# Fitting a nanobody to a helical patch on ClpS

The chemical problem at this site on Moraxella ClpS, the ATP-dependent Clp protease adapter protein, was that aromatic and aliphatic side chains lay next to acidic ones. Covering nonpolar surface generally pays, whereas taking water away from a carboxylate carries a cost, and a binder here faced both at once.

All structures and binding outcomes below were predicted by computer rather than measured.

Target sequence: MSQHESDIDSQSDVVTKPEQAPEQAEVPLFHVVMHNDNFTTMDFVVFVLVEVFAHGMDKAVSLMMDIHRTGQAIVATLPKEIGEMKIAIVQEYAEEAEFPLLVTLERA

Starting nanobody (VHH): ELQLVESGGGLVQAGGSLTVSCAASGFGFELVSMGWSRQAPGKERELVAAISIISYTEYADTVKGRFTISRDNAKNTLYLQMNSLKPEDTAMYYCAAVRGFGDIFRLEAYDYWGQGTQVTVSG

Predicted complex (target, then binder):
Amino acid sequence: MSQHESDIDSQSDVVTKPEQAPEQAEVPLFHVVMHNDNFTTMDFVVFVLVEVFAHGMDKAVSLMMDIHRTGQAIVATLPKEIGEMKIAIVQEYAEEAEFPLLVTLERA
Amino acid sequence: ELQLVESGGGLVQAGGSLTVSCAASGFGFELVSMGWSRQAPGKERELVAAISIISYTEYADTVKGRFTISRDNAKNTLYLQMNSLKPEDTAMYYCAAVRGFGDIFRLEAYDYWGQGTQVTVSG
Repeated sequence: MSQHESDIDSQSDVVTKPEQAPEQAEVPLFHVVMHNDNFTTMDFVVFVLVEVFAHGMDKAVSLMMDIHRTGQAIVATLPKEIGEMKIAIVQEYAEEAEFPLLVTLERA
Repeated sequence: ELQLVESGGGLVQAGGSLTVSCAASGFGFELVSMGWSRQAPGKERELVAAISIISYTEYADTVKGRFTISRDNAKNTLYLQMNSLKPEDTAMYYCAAVRGFGDIFRLEAYDYWGQGTQVTVSG
């Protein structure tokens, strides 16, 4: 959860600070972007999209085609730490398979 | 664990047609690549057809144009439609599966195997 700095304590007729309503915790979202290359197979991309990102098969195939056709696609939009975890899992699969698949994170 | 059970084998006359099926049970059917192999008496097992998780297909040259592999992920079933059958197609036909991706036209790629169904082509 994002955090807010509490203020204050210096001290004069201070200082019971009124209980401020906490600022709404807003979790920043990040796009997980998968990039095309000339070596990673279409089957591997679909496998990852279903296994790691929990897409249905039809959506995974559609995303794979978008990546191939346009060079990249947003495959998920997630809080930073979850996106980083999923990217790490994808990187483990890609390294084992010896594919140079690039997956990046950018603020939504 | 993924389990595979073939059916549909039998006796058929040369020039005839036959469909064999493979029912899969267990998890993850949509993420397995599958294939059909065969073994004739006195011969080594050979792959005849394979199909990937995105339904890309490959065939042995000896069956190309005559055999069609297909899958139905909703029914967890793999099919092999065999047309223009020849006596040389007589064999035990085995269903096979492997999770994920890679070179699916290699016997060593497959982790799961059925018990087989006999196809006999006479005449």

Residues are numbered sequentially along each chain, without an antibody numbering scheme. Every substitution was made in the binder. Each variant was built on and compared with the working design, meaning the best so far, and its substitutions were carried forward only where stated.

## 1. I53G

Binder Ile53, in CDR2, rested against target Val46 and Phe47. Replacing it with glycine made predicted binding far weaker, and the variant could not be placed reliably on the target. Glycine removes the side chain and loosens the backbone, and either effect could have been responsible.

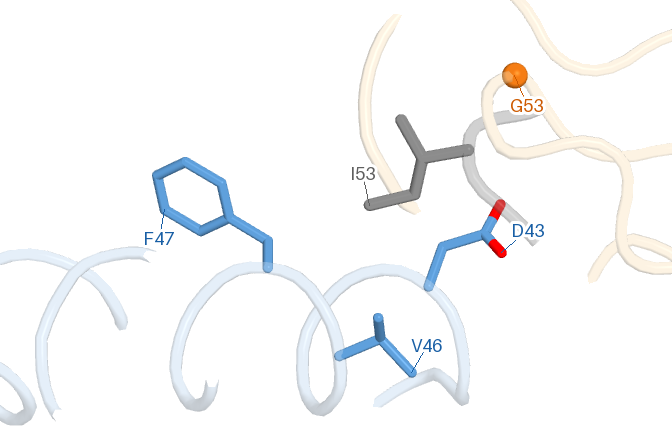
I53G near target Asp43, Val46 and Phe47, with the old side chain in gray, the new residue in orange and the target's residues in blue. Dashes in these pictures mark polar contacts in a single prediction; the text follows the consensus of the predictions, so the two can differ.

## 2. L31Y+I54Y+R99Y

Each CDR received a tyrosine. Binder Leu31 had touched target Phe47 and Val50, while binder Ile54 lay against target Met42, Asp43 and Val46 and made a backbone hydrogen bond to that aspartate. Binder Arg99 leaned on target Phe47 and formed a salt bridge with target Glu51.

Predicted affinity decreased sharply, and no dependable pose emerged. The rings may have crowded the interface, but no single substitution could be blamed.

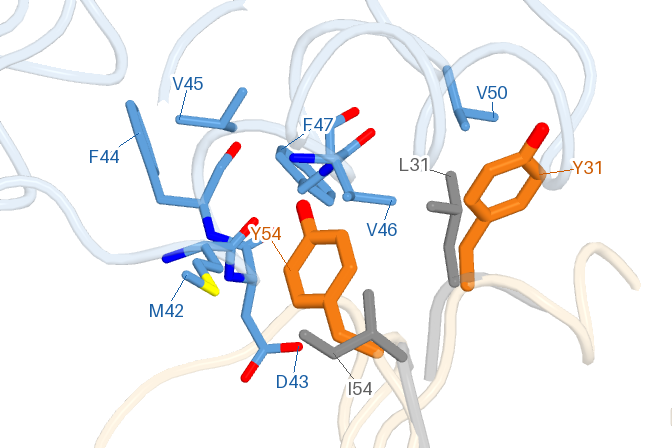
L31Y and I54Y overlaid on the earlier design's pose, with target residues including Met42, Asp43, Val46, Phe47 and Val50.

## 3. S33F

Binder Ser33, in CDR1, had no consistent contact with the target. With phenylalanine there, the variant scored about level with the working design, so serine stayed. The ring reached target Asp43, but the added contact brought no clear predicted benefit in this background.

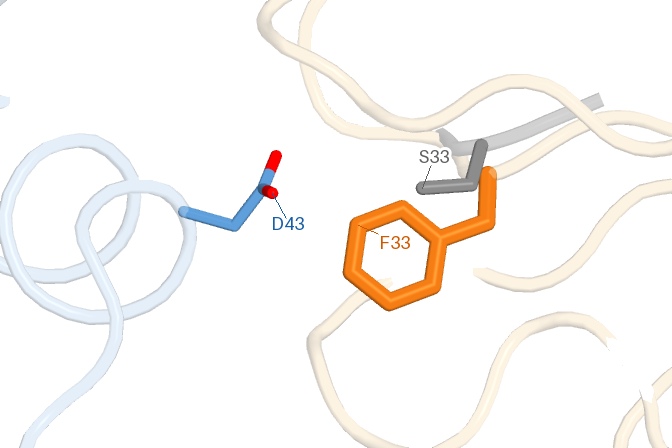
S33F beside target Asp43.

## 4. E30S

Binder Glu30, also in CDR1, lay against target Met57. Shortening it to serine was computed to be unfavorable. Serine only grazed the methionine, which suggested that glutamate's methylene groups had supplied useful reach and packing.

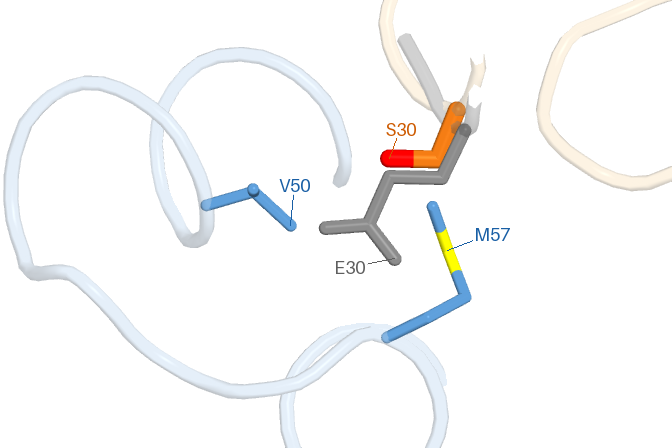
E30S with target Val50 and Met57.

## 5. I54N+R99F+F101Y

Binder Ile54 had covered target Met42, Asp43 and Val46, and binder Arg99 had engaged target Phe47 and Glu51. Binder Phe101, in CDR3, sat among target Asp43, Phe44, Phe47 and Ala97.

The combination was predicted to be severely damaging and left the binding mode uncertain. It put polar groups into two largely nonpolar contacts and removed the charge needed for the salt bridge, any of which might have contributed.

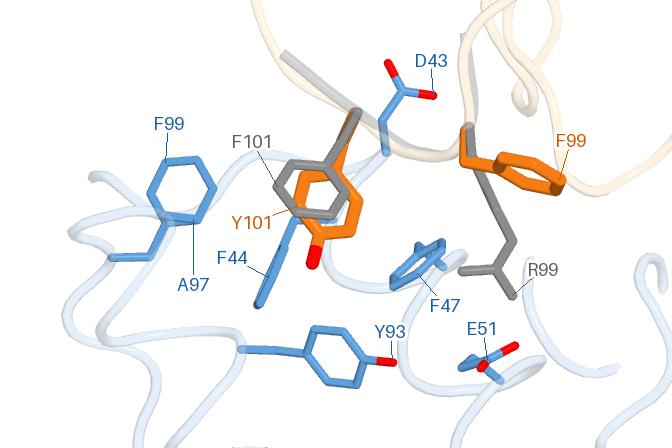
F101Y and R99F overlaid on the earlier design's pose, with target residues including Phe44, Phe47, Glu51 and Ala97.

## 6. F29I+V32F+G100S

Binder Phe29 and Val32, in CDR1, had no lasting target contacts, and binder Gly100, in CDR3, only brushed target Phe47. Predicted affinity increased, and this variant became the working design.

None of the new residues touched the target consistently, but the interface changed around them. Binder Phe101 gained a backbone hydrogen bond to target Thr41 and a contact with target Phe99. Meanwhile binder Ile53 left target Val46 and Phe47, and binder Arg99 lost its salt bridge. The loops may have settled into a better shape, although the credit could not be divided among the substitutions.

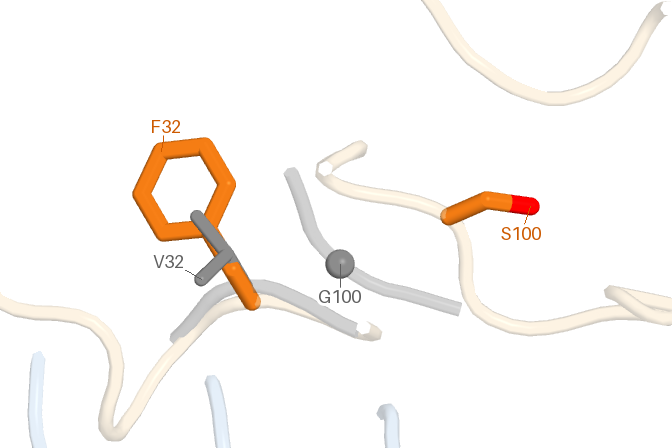
G100S and V32F, with the old binder overlaid on the new pose and no target residue close enough to draw.

## 7. L31E

Binder Leu31, in CDR1, still sat against target Phe47 and Val50. The glutamate variant scored far below the working design and had no trustworthy pose. A likely reason was the cost of pressing a carboxylate onto nonpolar surface, with the acidic target Glu51 nearby.

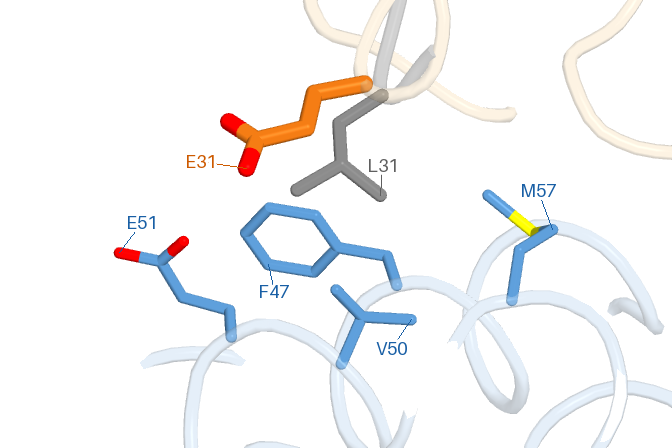
L31E overlaid on the earlier design's pose, with target Phe47, Val50, Glu51 and Met57.

## 8. L31V

Valine took the place of the same leucine, the binder's contact with target Phe47 and Val50. Predicted binding was much weaker, and the complex could not be modelled with confidence. Hydrophobicity alone was apparently insufficient: valine is shorter and branches nearer the backbone, so it probably could not fill the same space.

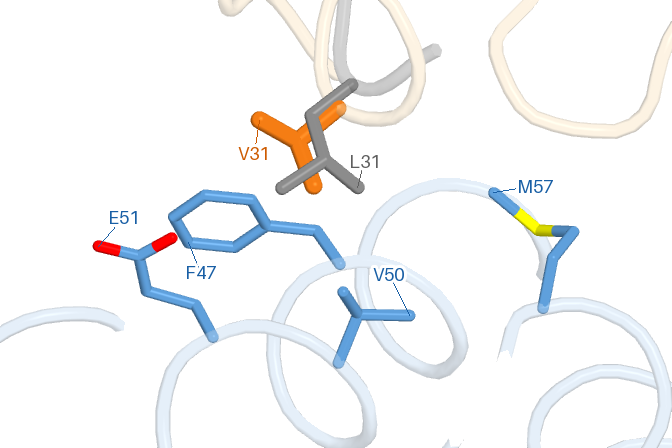
L31V with target Phe47, Val50, Glu51 and Met57.

## 9. L31M+S52H+F101D

Binder Leu31 had covered target Phe47 and Val50, and binder Ser52, in CDR2, had hydrogen-bonded to target Asp43. Binder Phe101 touched target Asp43, Phe44, Phe47 and Phe99, with a backbone hydrogen bond to target Thr41.

Together the substitutions were computed to be highly unfavorable, and no reliable arrangement was found. Aspartate among aromatic rings was a plausible culprit, but the other changes were not tested separately.

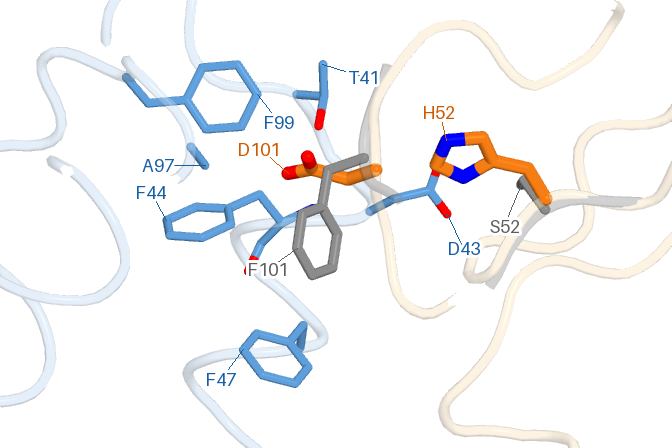
F101D and S52H overlaid on the earlier design's pose, with target residues including Thr41, Asp43, Phe44, Phe47 and Phe99.

## 10. S33F

Binder Ser33 still lacked a steady target partner when phenylalanine was tried in the background containing F29I+V32F+G100S. Predicted binding was stronger, and S33F joined the working design.

The ring again lay against target Asp43. Binder Arg99 recovered its salt bridge to target Glu51, while binder Phe101 lost its hydrogen bond to target Thr41. Since this substitution had made no real difference in variant 3, its value evidently depended on the intervening changes, perhaps through the way they arranged the loops.

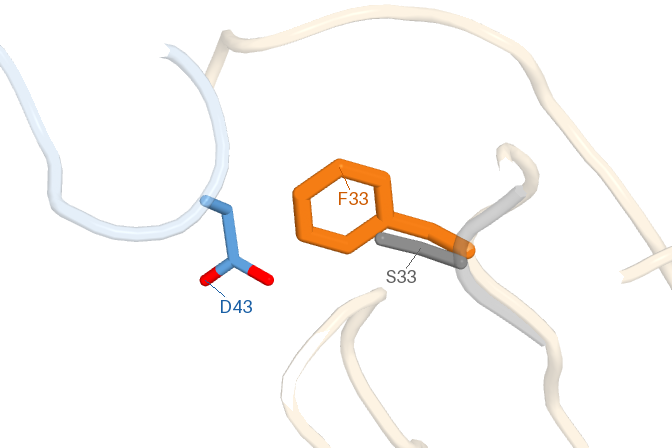
S33F next to target Asp43.

## 11. F33N

Binder Phe33, now resting on target Asp43, was exchanged for asparagine. Predicted affinity decreased steeply, leaving no credible pose. Lost ring packing may have contributed, but it was an incomplete explanation, because the small, polar serine had supported a modelled complex.

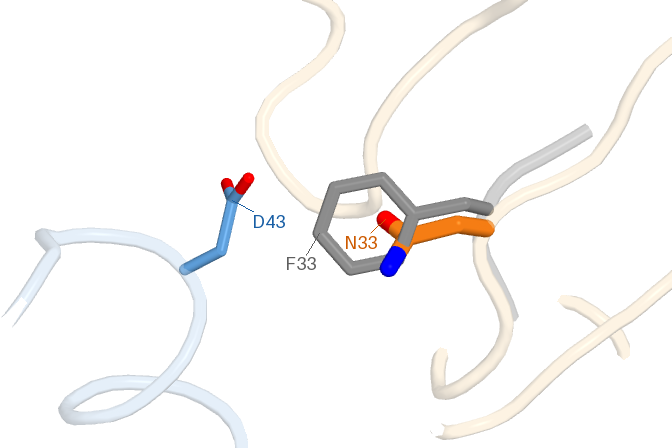
F33N beside target Asp43.

## 12. F33K

Lysine replaced binder Phe33, putting a positive charge where the ring had met target Asp43. The change was predicted to be very damaging.

Lysine touched the aspartate but formed no salt bridge. Binder Ile54 lost its packing against that residue, and binder Ile53 regained target Phe47. The lysine may have been partly buried without a well-placed partner, since opposite charges need suitable geometry as well as proximity.

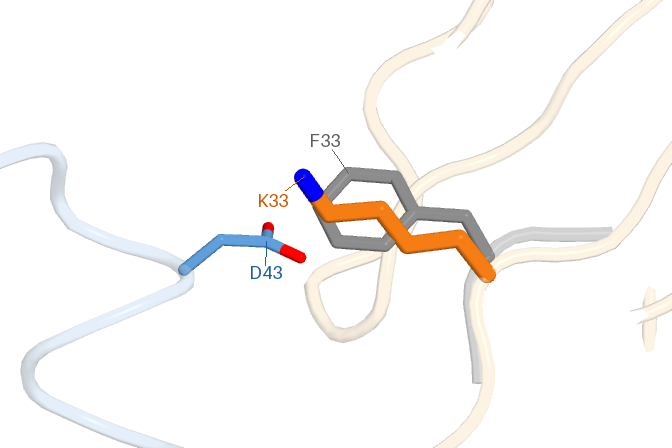
F33K beside target Asp43.

## 13. L31D

Aspartate replaced binder Leu31 opposite target Phe47 and Val50. This variant scored far below the working design, and its placement was unresolved. Taken with the glutamate and valine results, it suggested that the position needed both leucine's nonpolar character and its shape.

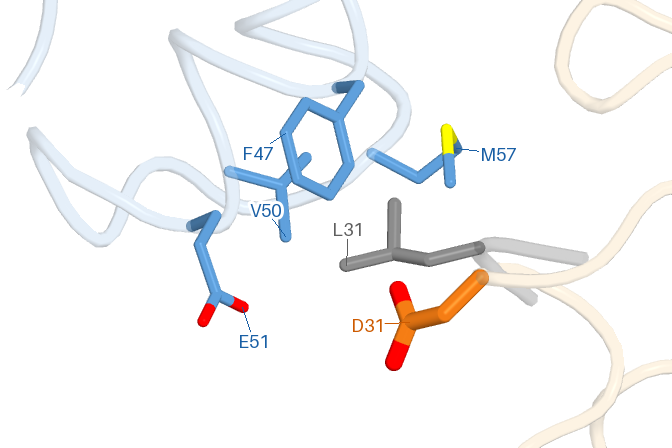
L31D overlaid on the earlier design's pose, with target Phe47, Val50, Glu51 and Met57.

## 14. E30I+F33H+F101I

Binder Glu30 had touched target Met57, and binder Phe33 had touched target Asp43. Binder Phe101 was nestled among target Phe44, Phe47, Ala97 and Phe99. Predicted binding became far weaker.

The pose shifted, and binder Ile53 picked up target Phe47. Binder Ile30 and His33 kept their predecessors' partners, but binder Ile101 retained only target Ala97. The lost aromatic contacts were a reasonable suspect, though this variant alone could not establish that.

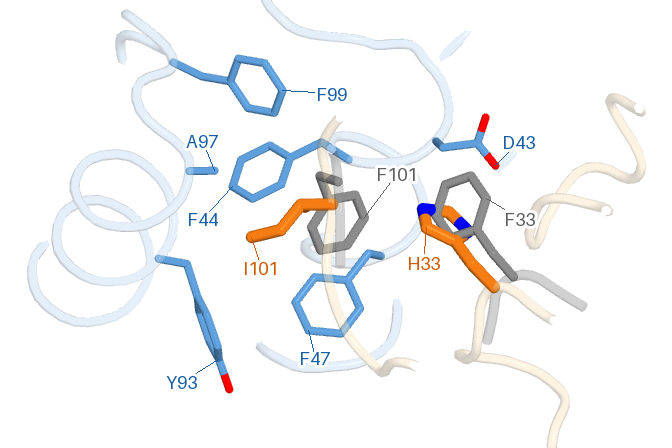
F101I and F33H with target residues including Asp43, Phe44, Phe47, Ala97 and Phe99.

## 15. F101I

Here only binder Phe101 was changed, in its seat among target Phe44, Phe47, Ala97 and Phe99. Isoleucine was computed to be strongly unfavorable.

It kept target Phe44 and Phe47 but missed Ala97 and Phe99, and renewed contacts from binder Ile53 to target Val46 and Phe47 did not compensate. A broad, flat ring seemed to span this aromatic cluster in a way that a smaller, branched side chain could not.

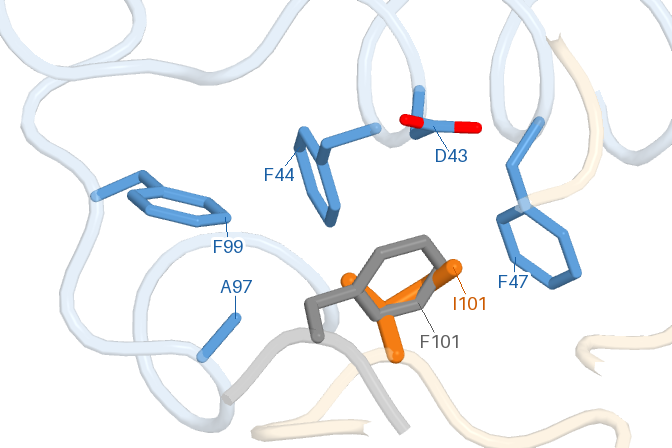
F101I with target Asp43, Phe44, Phe47, Ala97 and Phe99.

## 16. V98T

Binder Val98, in CDR3, made no persistent target contact. Swapping it for the similarly shaped threonine was predicted to be advantageous, and V98T was carried forward.

Threonine also stayed off the target, while binder Phe101 gained a contact with target Asp43. The new hydroxyl may have adjusted the loop, but the contacts did not show how.

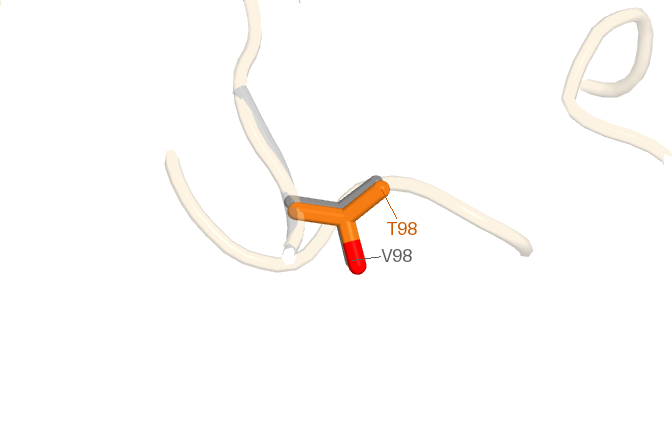
V98T, with no target residue close enough to draw.

## 17. R99I

Binder Arg99 lay along target Phe47 and paired with target Glu51. With isoleucine in its place, predicted affinity decreased greatly.

The new side chain held neither partner, and binder Phe101 lost target Ala97. Arginine probably suited this boundary between nonpolar and acidic surface because it could lie against the ring and still deliver a charge to the carboxylate.

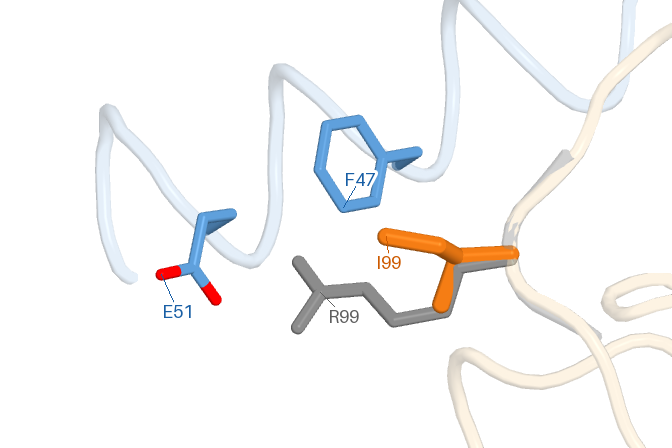
R99I with target Phe47 and Glu51.

## 18. F33Y+I53T+F101W

Binder Phe33 and Ile53 both touched target Asp43 by this stage, the isoleucine also making a backbone hydrogen bond to it. Binder Phe101 contacted target Asp43, Phe44, Phe47, Ala97 and Phe99.

The variant scored far below the working design and yielded no convincing pose. Keeping both rings aromatic was not enough in this combination. The added hydroxyls or the larger indole might have disturbed the fit, but their effects were not separated.

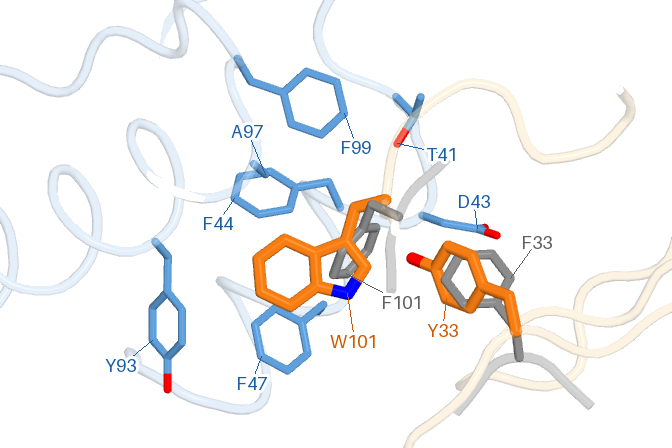
F101W and F33Y with target residues including Asp43, Phe44, Phe47, Ala97 and Phe99.

## 19. F33A

Binder Phe33 was trimmed to alanine, removing the ring that met target Asp43. Predicted binding was weaker, though the drop was less severe than those computed for asparagine and lysine.

Alanine had no regular target contact. Binder Arg99 lost its salt bridge, and binder Phe101 lost target Ala97 while regaining its backbone hydrogen bond to target Thr41. This largely reversed the changes in variant 10, suggesting that the ring also helped position CDR3.

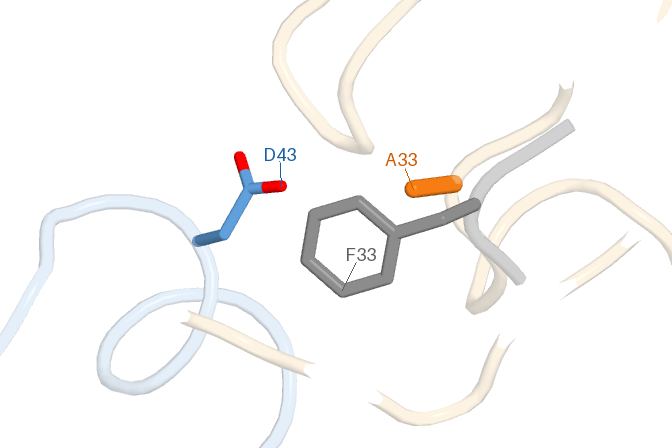
F33A beside target Asp43.

## The best design and what the target wanted

The best design combined F29I+V32F+S33F+V98T+G100S. Its predicted binding was far stronger than that of the starting nanobody, and its interface was modelled with confidence. Of the substituted residues, only Phe33 steadily touched the target.

Final sequence: ELQLVESGGGLVQAGGSLTVSCAASGFGIELFFMGWSRQAPGKERELVAAISIISYTEYADTVKGRFTISRDNAKNTLYLQMNSLKPEDTAMYYCAATRSFGDIFRLEAYDYWGQGTQVTVSG

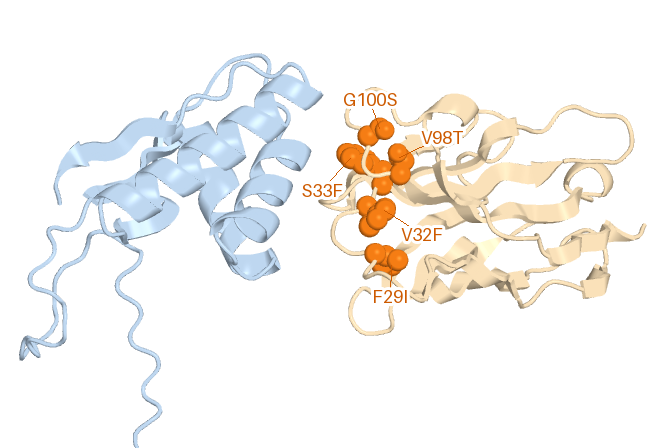
The whole final complex, with the target in pale blue, the binder in pale orange and the side chains that differ from the start as orange spheres.

The predictions favored closely fitted nonpolar side chains: binder Leu31 against target Phe47 and Val50, and binder Phe101 among target Phe44, Phe47, Ala97 and Phe99. They also favored long side chains alongside these, with binder Arg99 spanning target Phe47 and Glu51, and binder Glu30 reaching target Met57.

Around target Asp43, the preferred arrangement combined neutral hydrogen bonds with nonpolar cover. Binder Ser52 and the backbone at Ile53 and Ile54 supplied the bonds, binder Phe33 lay alongside, and binder Ile54 extended over target Met42 and Val46.

The predictions argued against acidic residues or valine at binder position 31, serine at 30, asparagine, lysine or alanine at 33, glycine at 53, and isoleucine at 99 or 101. They favored keeping the main contact residues and varying their neighbors in the loops, where a substitution that was neutral in one background could help in another.